The target was a DUF6966 domain-containing protein from the Telluria group.

Target sequence, possibly a single domain: MQENVQTVLLEMASLLRAYYDTDWGKAYEKLANYIVVSPDETARRILASYGGMGSINDVVLTSAGRPLIEENNRFDLLRSQLKRLCLNSLNGPSIS

Starting antibody Fv, with heavy chain (HC) and light chain (LC) each numbered sequentially: VH: EVQLQQSGPELVKPGASVKVSCKASGYTSSSRLVYWVKQSHGKSLEWIGYINISTGSTSYNQKFKGKATLTVDKSSSTAFMHLNSLTSEDSAVYYCARMFLEDLISKDYWGQGTSVTVSS VL: DIVLTQSPASLAVSLGQRATISCKASQSLESDGTSELNWYQQKPGQPPKLLIYAATFLASAIPARFSGSGSGTDFTLNIHPVQEEDAATYYCQQDLRLPYTFGGGTKLEIK

Predicted starting complex, target first:
């Protein structure tokens, strides 16, 4: 099942706020608002968060200094899904 | 504005240890990873490892296990890299790097580099 | 570890011409529809600066004269038209698998 980009962003933001970094979580929440009004520009901004060292690709969710198994598995799925959805949006596999 | 400030150059003898610091200024982040990279004179970059400054969790390149130890002072959000048992092969410039959010976009920031020279 | 091999080791390019730098990975860098290959510029006495991420996307505030291409194991950085401030060393870097690795670097000089 393909999820809406906004839904994926909000779920990732919730996990980031809880188990990583509130600033990342707030940024992803803002992107979830922007994707509705400026989808192409927002998709490019989302993809920018995958670039360089220390990007979203390097996130490991932790609690009390220990990695979380179930939450990281879910986050890995969402992270991959978000990237694919944004690339598809920009590259035009659109059915129109 | 975000800046990463590293400690100054080190000139040391073989067998000594050094401790390089990396502190963010102008912005405080509670759970960002700090990456450490080595650049030997006239050579490419090597990734040493990272530390999560919120939890103290680390990951090391196998090549640097036993050579580098990454730590953090959570109260000041300052990361440290301790290099032990130095040899001439450890002479290099060492960089720290972090990722910050700027205008909703991830952006990497690098420290200015710390030169470590091990006299032979 | 994933080995990145850059070529050439150095090149000299006339102002306004095209510089082309190659990076080959020892294994595929594909992940979910993109290749996890970045390009950095480094000038003497300065830290690296991100130019290109995911093989083809410009990083924030990078001029359009920089472009990346390739996928899988073969990647190219192009600079056209080359300007004086582009004199630097260029590194490819993969962030698909730990430990992250860098290419050997390519020094660009302006004739």
């Amino acid at each position: 099942m393909q999820e809406n980009v906004q839904t994926v962003l909000l779920e990732m933001a919730s996990l980031l706020r809880a188990y990583y970094d509130t600033d990342w979580g707030k940024a992803y929440e803002k992107l979830a608002n922007y994707i509705v009004v400026s989808p192409d520009e927002t998709a490019r901004r989302i993809l920018a968060s995958y670039g360089g060292m220390g990007s979203i690709n390097d996130v490991v969710l932790t609690s009390a200094g220990r990695p979380l198994i179930e939450e990281n598995n879910r986050f890995d799925l969402l992270r991959s899904q978000l990237k694919r959805l944004c690339l598809n949006s920009l590259n035009g596999p659109s059915i129109s | 504005e975000v800046q990463l400030q590293q400690s100054g150059p080190e000139l040391v003898k073989p067998g000594a240890s050094v401790k390089v610091s990396c502190k963010a200024s102008g912005y405080t982040s509670s759970s960002r990873l700090v990456y450490w990279v080595k650049q030997s004179h006239g050579k490419s970059l090597e990734w040493i490892g990272y530390i999560n400054i919120s939890t103290g969790s680390t990951s090391y390149n196998q090549k640097f296990k036993g050579k580098a130890t990454l730590t953090v002072d959570k109260s000041s959000s300052t990361a440290f890299m301790h290099l032990n048992s130095l040899t001439s092969e450890d002479s290099a410039v060492y960089y720290c790097a972090r990722m910050f959010l700027e205008d909703l976009i991830s952006k990497d920031y690098w420290g200015q580099g710390t030169s470590v020279t091990v006299s032979s | 570890d994933i080995v990145l091999t850059q070529s050439p080791a150095s090149l000299a390019v006339s102002l306004g011409q095209r510089a082309t730098i190659s990076c080959k990975a020892s294994q595929s860098l594909e992940s979910d529809g993109t290749s996890e290959l970045n390009w950095y510029q480094q000038k003497p006495g300065q830290p690296p600066k991100l130019l290109i991420y995911a093989a083809t996307f410009l990083a924030s505030a990078i001029p359009a004269r920089f472009s990346g291409s390739g996928s899988g194991t073969d990647f190219t950085l192009n600079i056209h038209p080359v300007q004086e401030e582009d004199a630097a060393t260029y590194y490819c870097q993969q962030d698909l698998r730990l430990p992250y690795t860098f290419g050997g670097g390519t020094k660009l000089e302006i004739k």

All structures and outcomes were computed rather than measured, with each change judged by its modelled interface.

## Trial 1

HC Y35A+S57G was predicted to be tolerated, ranking about level with the starting design, which was kept. In CDR-H1, Y35 had rested against target M53 and G54 and hydrogen-bonded to the G54 backbone and D58. Alanine lost all of this, while HC S30 and S31 gained hydrogen bonds that may have compensated. CDR-H2 position 57 made no lasting contact either way.

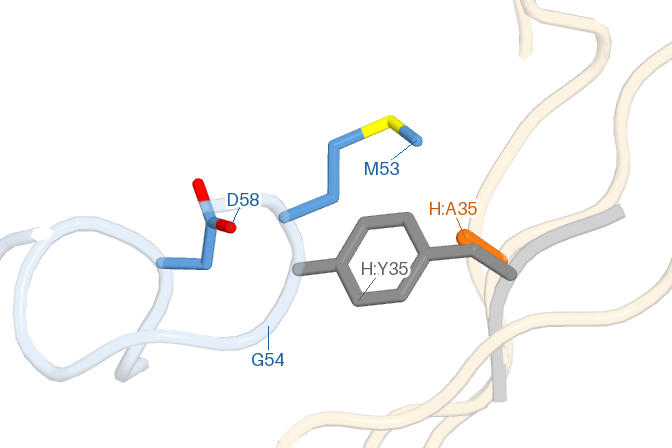
HC Y35A beside target M53, G54 and D58, with the old side chain gray, the new one orange and target residues blue. The close-ups each come from a single predicted structure, whose polar contacts are dashed; the text counts only contacts that most of the models share.

## Trial 2

HC T28I+S31R with LC D32S ranked lower than the starting design. In CDR-H1, T28 had only grazed target D23, but S31 had hydrogen-bonded to D21 and the Y20 backbone. LC D32, in CDR-L1, had bonded to target S80. The variant could not be placed reliably, so its contacts were unknown, though arginine may have been too bulky for the serine's site.

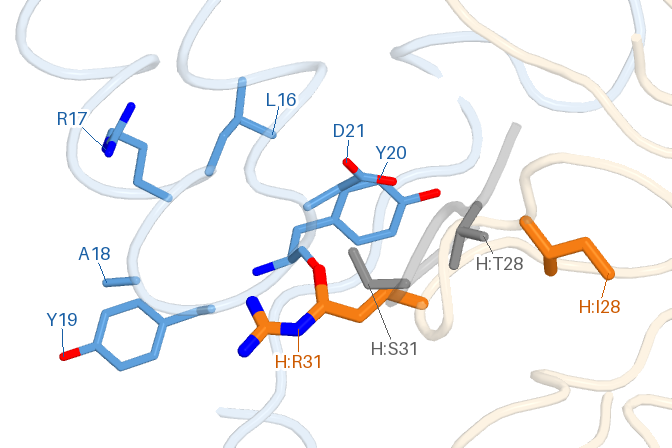
HC S31R and T28I near target L16 through D21.

## Trial 3

HC Y35R+T55I+L104H was predicted to be damaging and was discarded. L104, in CDR-H3, had lain against target A27, K30, L31 and Y34, a largely nonpolar helical surface that plausibly suits leucine better than histidine. Y35R also placed a charge near target M53, while T55 in CDR-H2 had been peripheral. With no dependable model of the complex, the cause stayed unresolved.

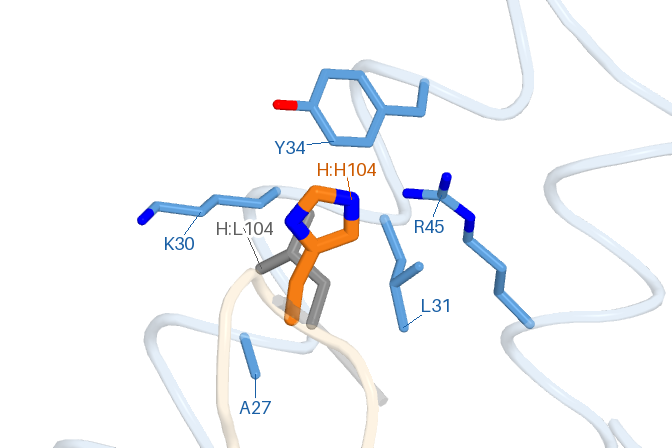
HC L104H with target A27, K30, L31, Y34 and R45.

## Trial 4

Predicted affinity was lower for LC D32R+F57W, so the starting design remained. D32R replaced the hydrogen-bond partner of target S80 with a positive side chain, which nearby target K83 and R84 might repel. F57W enlarged a CDR-L2 ring that had only brushed target L87. The binding arrangement was too uncertain to test either explanation.

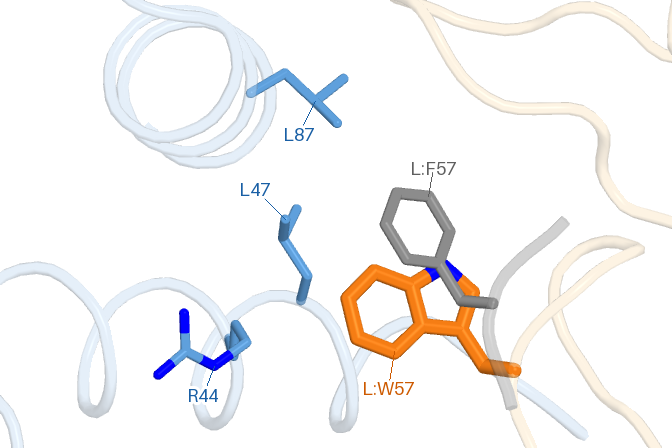
LC F57W with target R44, L47 and L87.

## Trial 5

HC S29Y+Y35S+D108E ranked higher and became the best design so far. Position 29, in CDR-H1, gave up a hydrogen bond to target D21, but tyrosine reached along the neighbouring helix, contacting D23 and K26 and bonding to K30. S35 touched only target M53. In CDR-H3, D108 had made no stable contact, whereas the longer glutamate hydrogen-bonded to the target M53 backbone. Extra reach at 29 and 108 may have helped, although neither was tested alone.

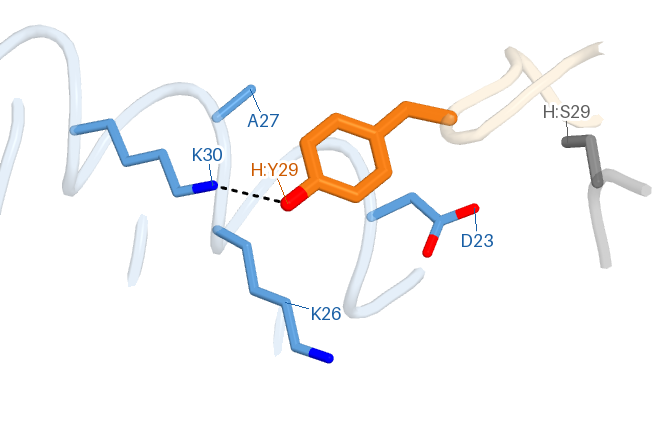
HC S29Y with target D23, K26, A27 and K30, the old binder laid onto the new pose.

## Trial 6

HC S31K+E108Y with LC D32E ranked far lower than the trial 5 design and gave no reliable complex. HC S31 had by then sat against target W24 and bonded to the G54 backbone, while E108 bonded to the M53 backbone. Larger replacements may have crowded both sites. LC D32 had engaged target S80 and K83 and formed a salt bridge with R84. Glutamate preserved the charge but could have altered that geometry.

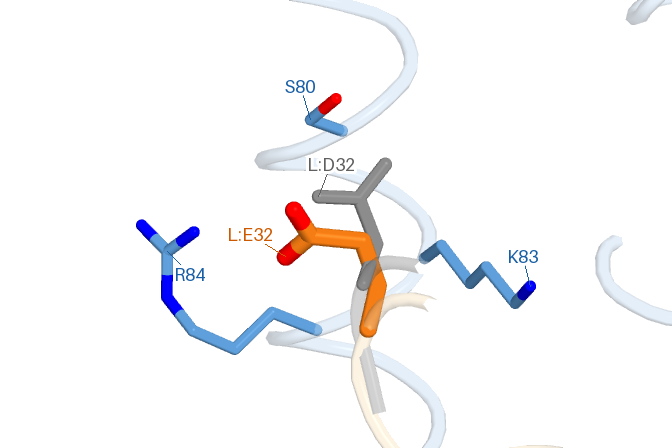
LC D32E with target S80, K83 and R84.

## Trial 7

HC R32F with LC F57V was predicted to be severely damaging. R32, in CDR-H1, had lain against target Y20 and D21 and formed a salt bridge with D21, which phenylalanine cannot make. LC F57 had covered target L47 and L87, and valine offers less nonpolar surface. Either loss could have mattered, but the variant's placement was too doubtful to tell.

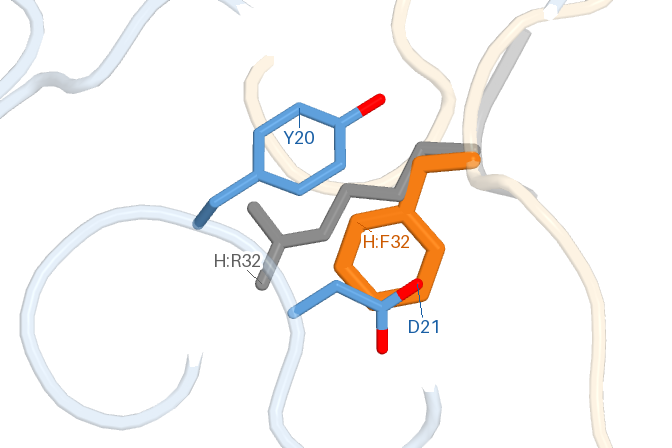
HC R32F with target Y20 and D21.

## Trial 8

HC T28R+S35A+L104F ranked lower than the best design so far. Positions 28 and 35 behaved much as before, skimming target D23 and touching M53, respectively. F104 kept target K30, L31 and Y34 but lost A27. HC Y29 also lost its bond to target K30, and HC S106 its contact with S49, despite gains at HC S31 and L101. The rigid ring may have fitted this helix less well than branched leucine.

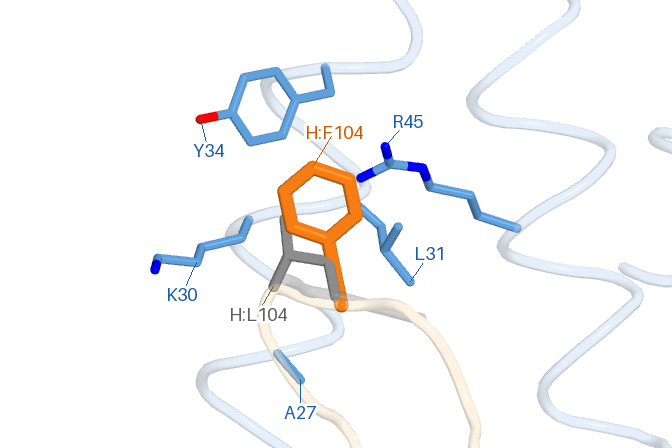
HC L104F with target A27, K30, L31, Y34 and R45.

## Trial 9

Predicted affinity was about unchanged with HC Y29S+M99L, and the trial 5 design was kept. Serine at 29 still touched target D23 but no longer reached K26 or K30. In CDR-H3, leucine at 99 traded methionine's contact with target W24 for M53, retaining G52, G54 and S55, while HC L101 took up W24. A loss at one site may have cancelled a gain at the other.

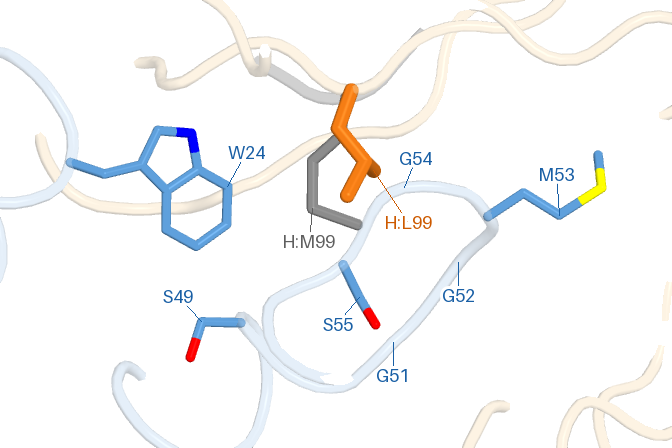
HC M99L with target W24, S49 and the G51–S55 loop.

## Trial 10

HC S31G+S35T was predicted to be tolerated but was not adopted. Glycine lost the serine's hydrogen bond to the target G54 backbone and only skirted D21 and W24. T35 still touched target M53, which gained LC Q93 as a neighbour and lost HC V37. Alongside the arginine and lysine variants, this suggested that small size mattered more than a hydroxyl at HC 31.

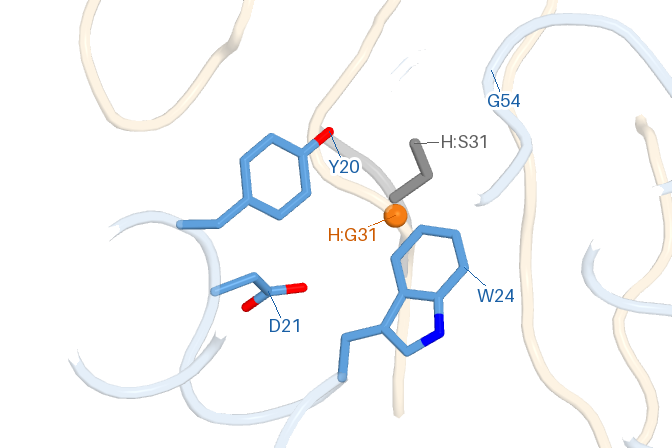
HC S31G with target Y20, D21, W24 and G54.

## Trial 11

HC L104R+S106V with LC Y53W ranked lower. R104 left the helical patch that leucine had covered and bonded to target R45 through its backbone, while HC I105 lost contact with R45. V106, in CDR-H3, added target A48 to its S49 contact. At LC framework position 53, tryptophan still met target L47, A48 and G51 but lacked tyrosine's hydrogen bond to the A48 backbone. The losses at 104 and 53 were both plausible causes.

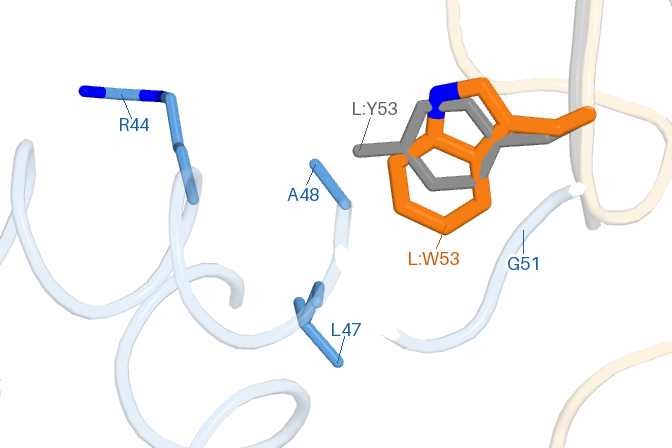
LC Y53W with target R44, L47, A48 and G51.

## Trial 12

HC S54G+M99L was predicted to be advantageous and became the best design so far. L99 again lay along target G52 through S55, with HC L101 against W24, and the HC S30 backbone gained a bond to target D23. Position 54, in CDR-H2, made no persistent contact before or after. Together with trial 9, this fitted a benefit from leucine when Y29 was retained, although an indirect effect of glycine remained possible.

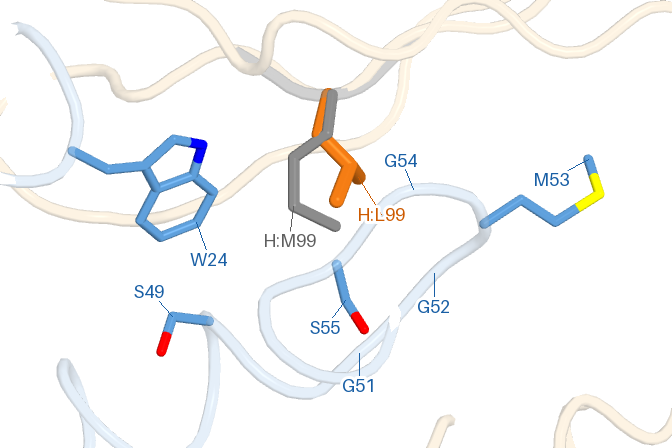
HC M99L with target W24, S49 and G51 through S55.

## Trial 13

LC G33M+D95S ranked higher than the trial 12 design and was carried forward. In CDR-L1, G33 had scarcely reached target L87, whereas methionine settled against both R84 and L87. Its flexible, nonpolar side chain plausibly suited the leucine and the arginine's hydrocarbon stem. In CDR-L3, D95S removed a charge and a marginal contact with target G52, which may also have contributed.

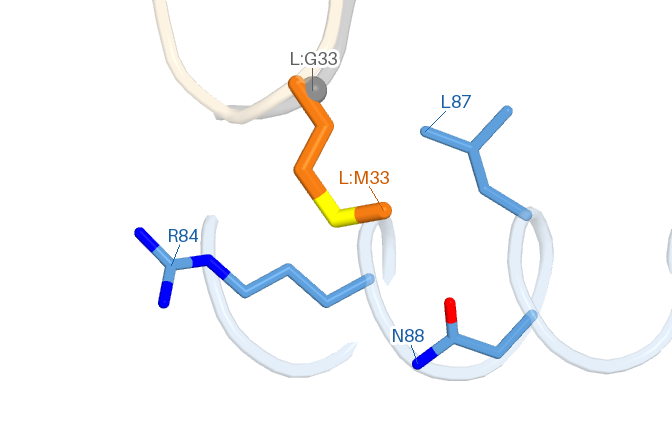
LC G33M with target R84, L87 and N88.

## Trial 14

HC S30N+D103Q+S106W ranked about the same, leaving the trial 13 design in place. Positions 30 and 103 kept their backbone bonds to target D23 and R45, respectively, although Q103 lost the R45 salt bridge. S106 had made only glancing contacts, while tryptophan pressed against target W24, A27 and S49. However, HC L101 shifted from target W24 to A27, and HC L104 lost A27, so the added bulk seemed mainly to redistribute contacts.

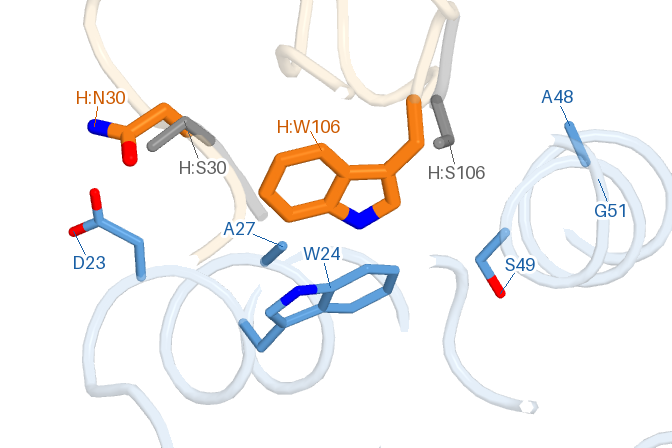
HC S106W and S30N with target D23, W24, A27, A48, S49 and G51.

## Trial 15

Predicted affinity was far lower for HC Y50A with LC D32Y+Y53V. In CDR-H2, A50 lost the tyrosine's contact with target D58. LC Y32 still touched target S80 but lost the hydrogen bond, the K83 contact and the R84 salt bridge. LC V53 stayed near target A48 and G51 and gained target Y50, but gave up L47 and the A48 backbone bond. CDR-H1 contacts shifted too, so no single loss could be blamed.

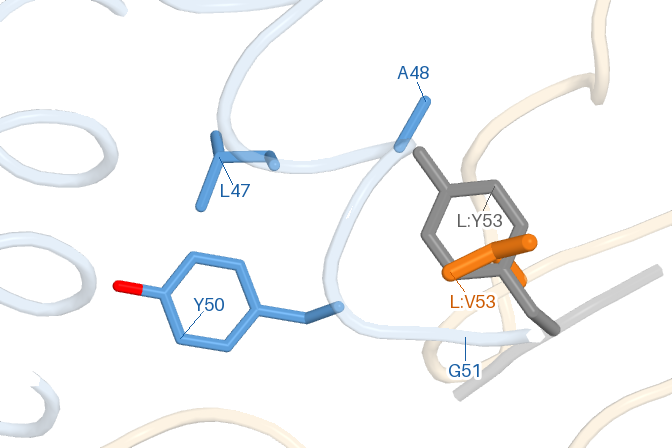
LC Y53V with target L47, A48, Y50 and G51.

## Final design

The best design overall came from trial 13 and carried HC S29Y+Y35S+S54G+M99L+D108E and LC G33M+D95S. It ranked far higher than the starting design, with a confidently predicted interface.

Final sequence: VH: EVQLQQSGPELVKPGASVKVSCKASGYTYSSRLVSWVKQSHGKSLEWIGYINIGTGSTSYNQKFKGKATLTVDKSSSTAFMHLNSLTSEDSAVYYCARLFLEDLISKEYWGQGTSVTVSS VL: DIVLTQSPASLAVSLGQRATISCKASQSLESDMTSELNWYQQKPGQPPKLLIYAATFLASAIPARFSGSGSGTDFTLNIHPVQEEDAATYYCQQSLRLPYTFGGGTKLEIK

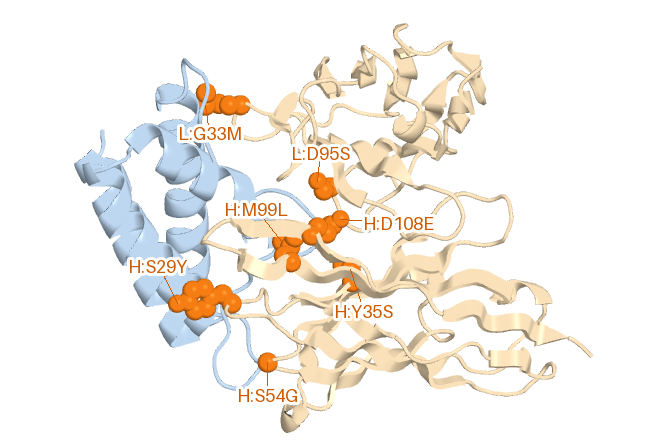
The whole final complex, with the target pale blue, the binder pale orange and side chains that differ from the start as orange spheres.

## What the predictions favored

Because substitutions came in groups, these preferences were inferences. Around the target's G52–S55 loop, the predictions favored nonpolar HC L99 and the backbone hydrogen bond made by HC E108, with HC W110 and LC Y100 against M53. Small residues sufficed at HC 35. The target helix from D23 to Y34 suited aromatic HC Y29 and aliphatic HC L101 and L104.

Opposite charges were paired at the flanks: HC R32 with target D21, and LC D32 and E36 with target R84 and K83. Nearby, nonpolar LC M33 and F57 covered target L87. LC Y53 supplied both a ring for target L47 and a hydroxyl for the A48 backbone.

The changes to avoid were long, positive side chains at HC 31, histidine, phenylalanine or arginine at HC 104, loss of the charge at HC 32, and replacement of LC D32, Y53 or F57. Each appeared only in lower-ranking designs, including even the conservative LC D32E.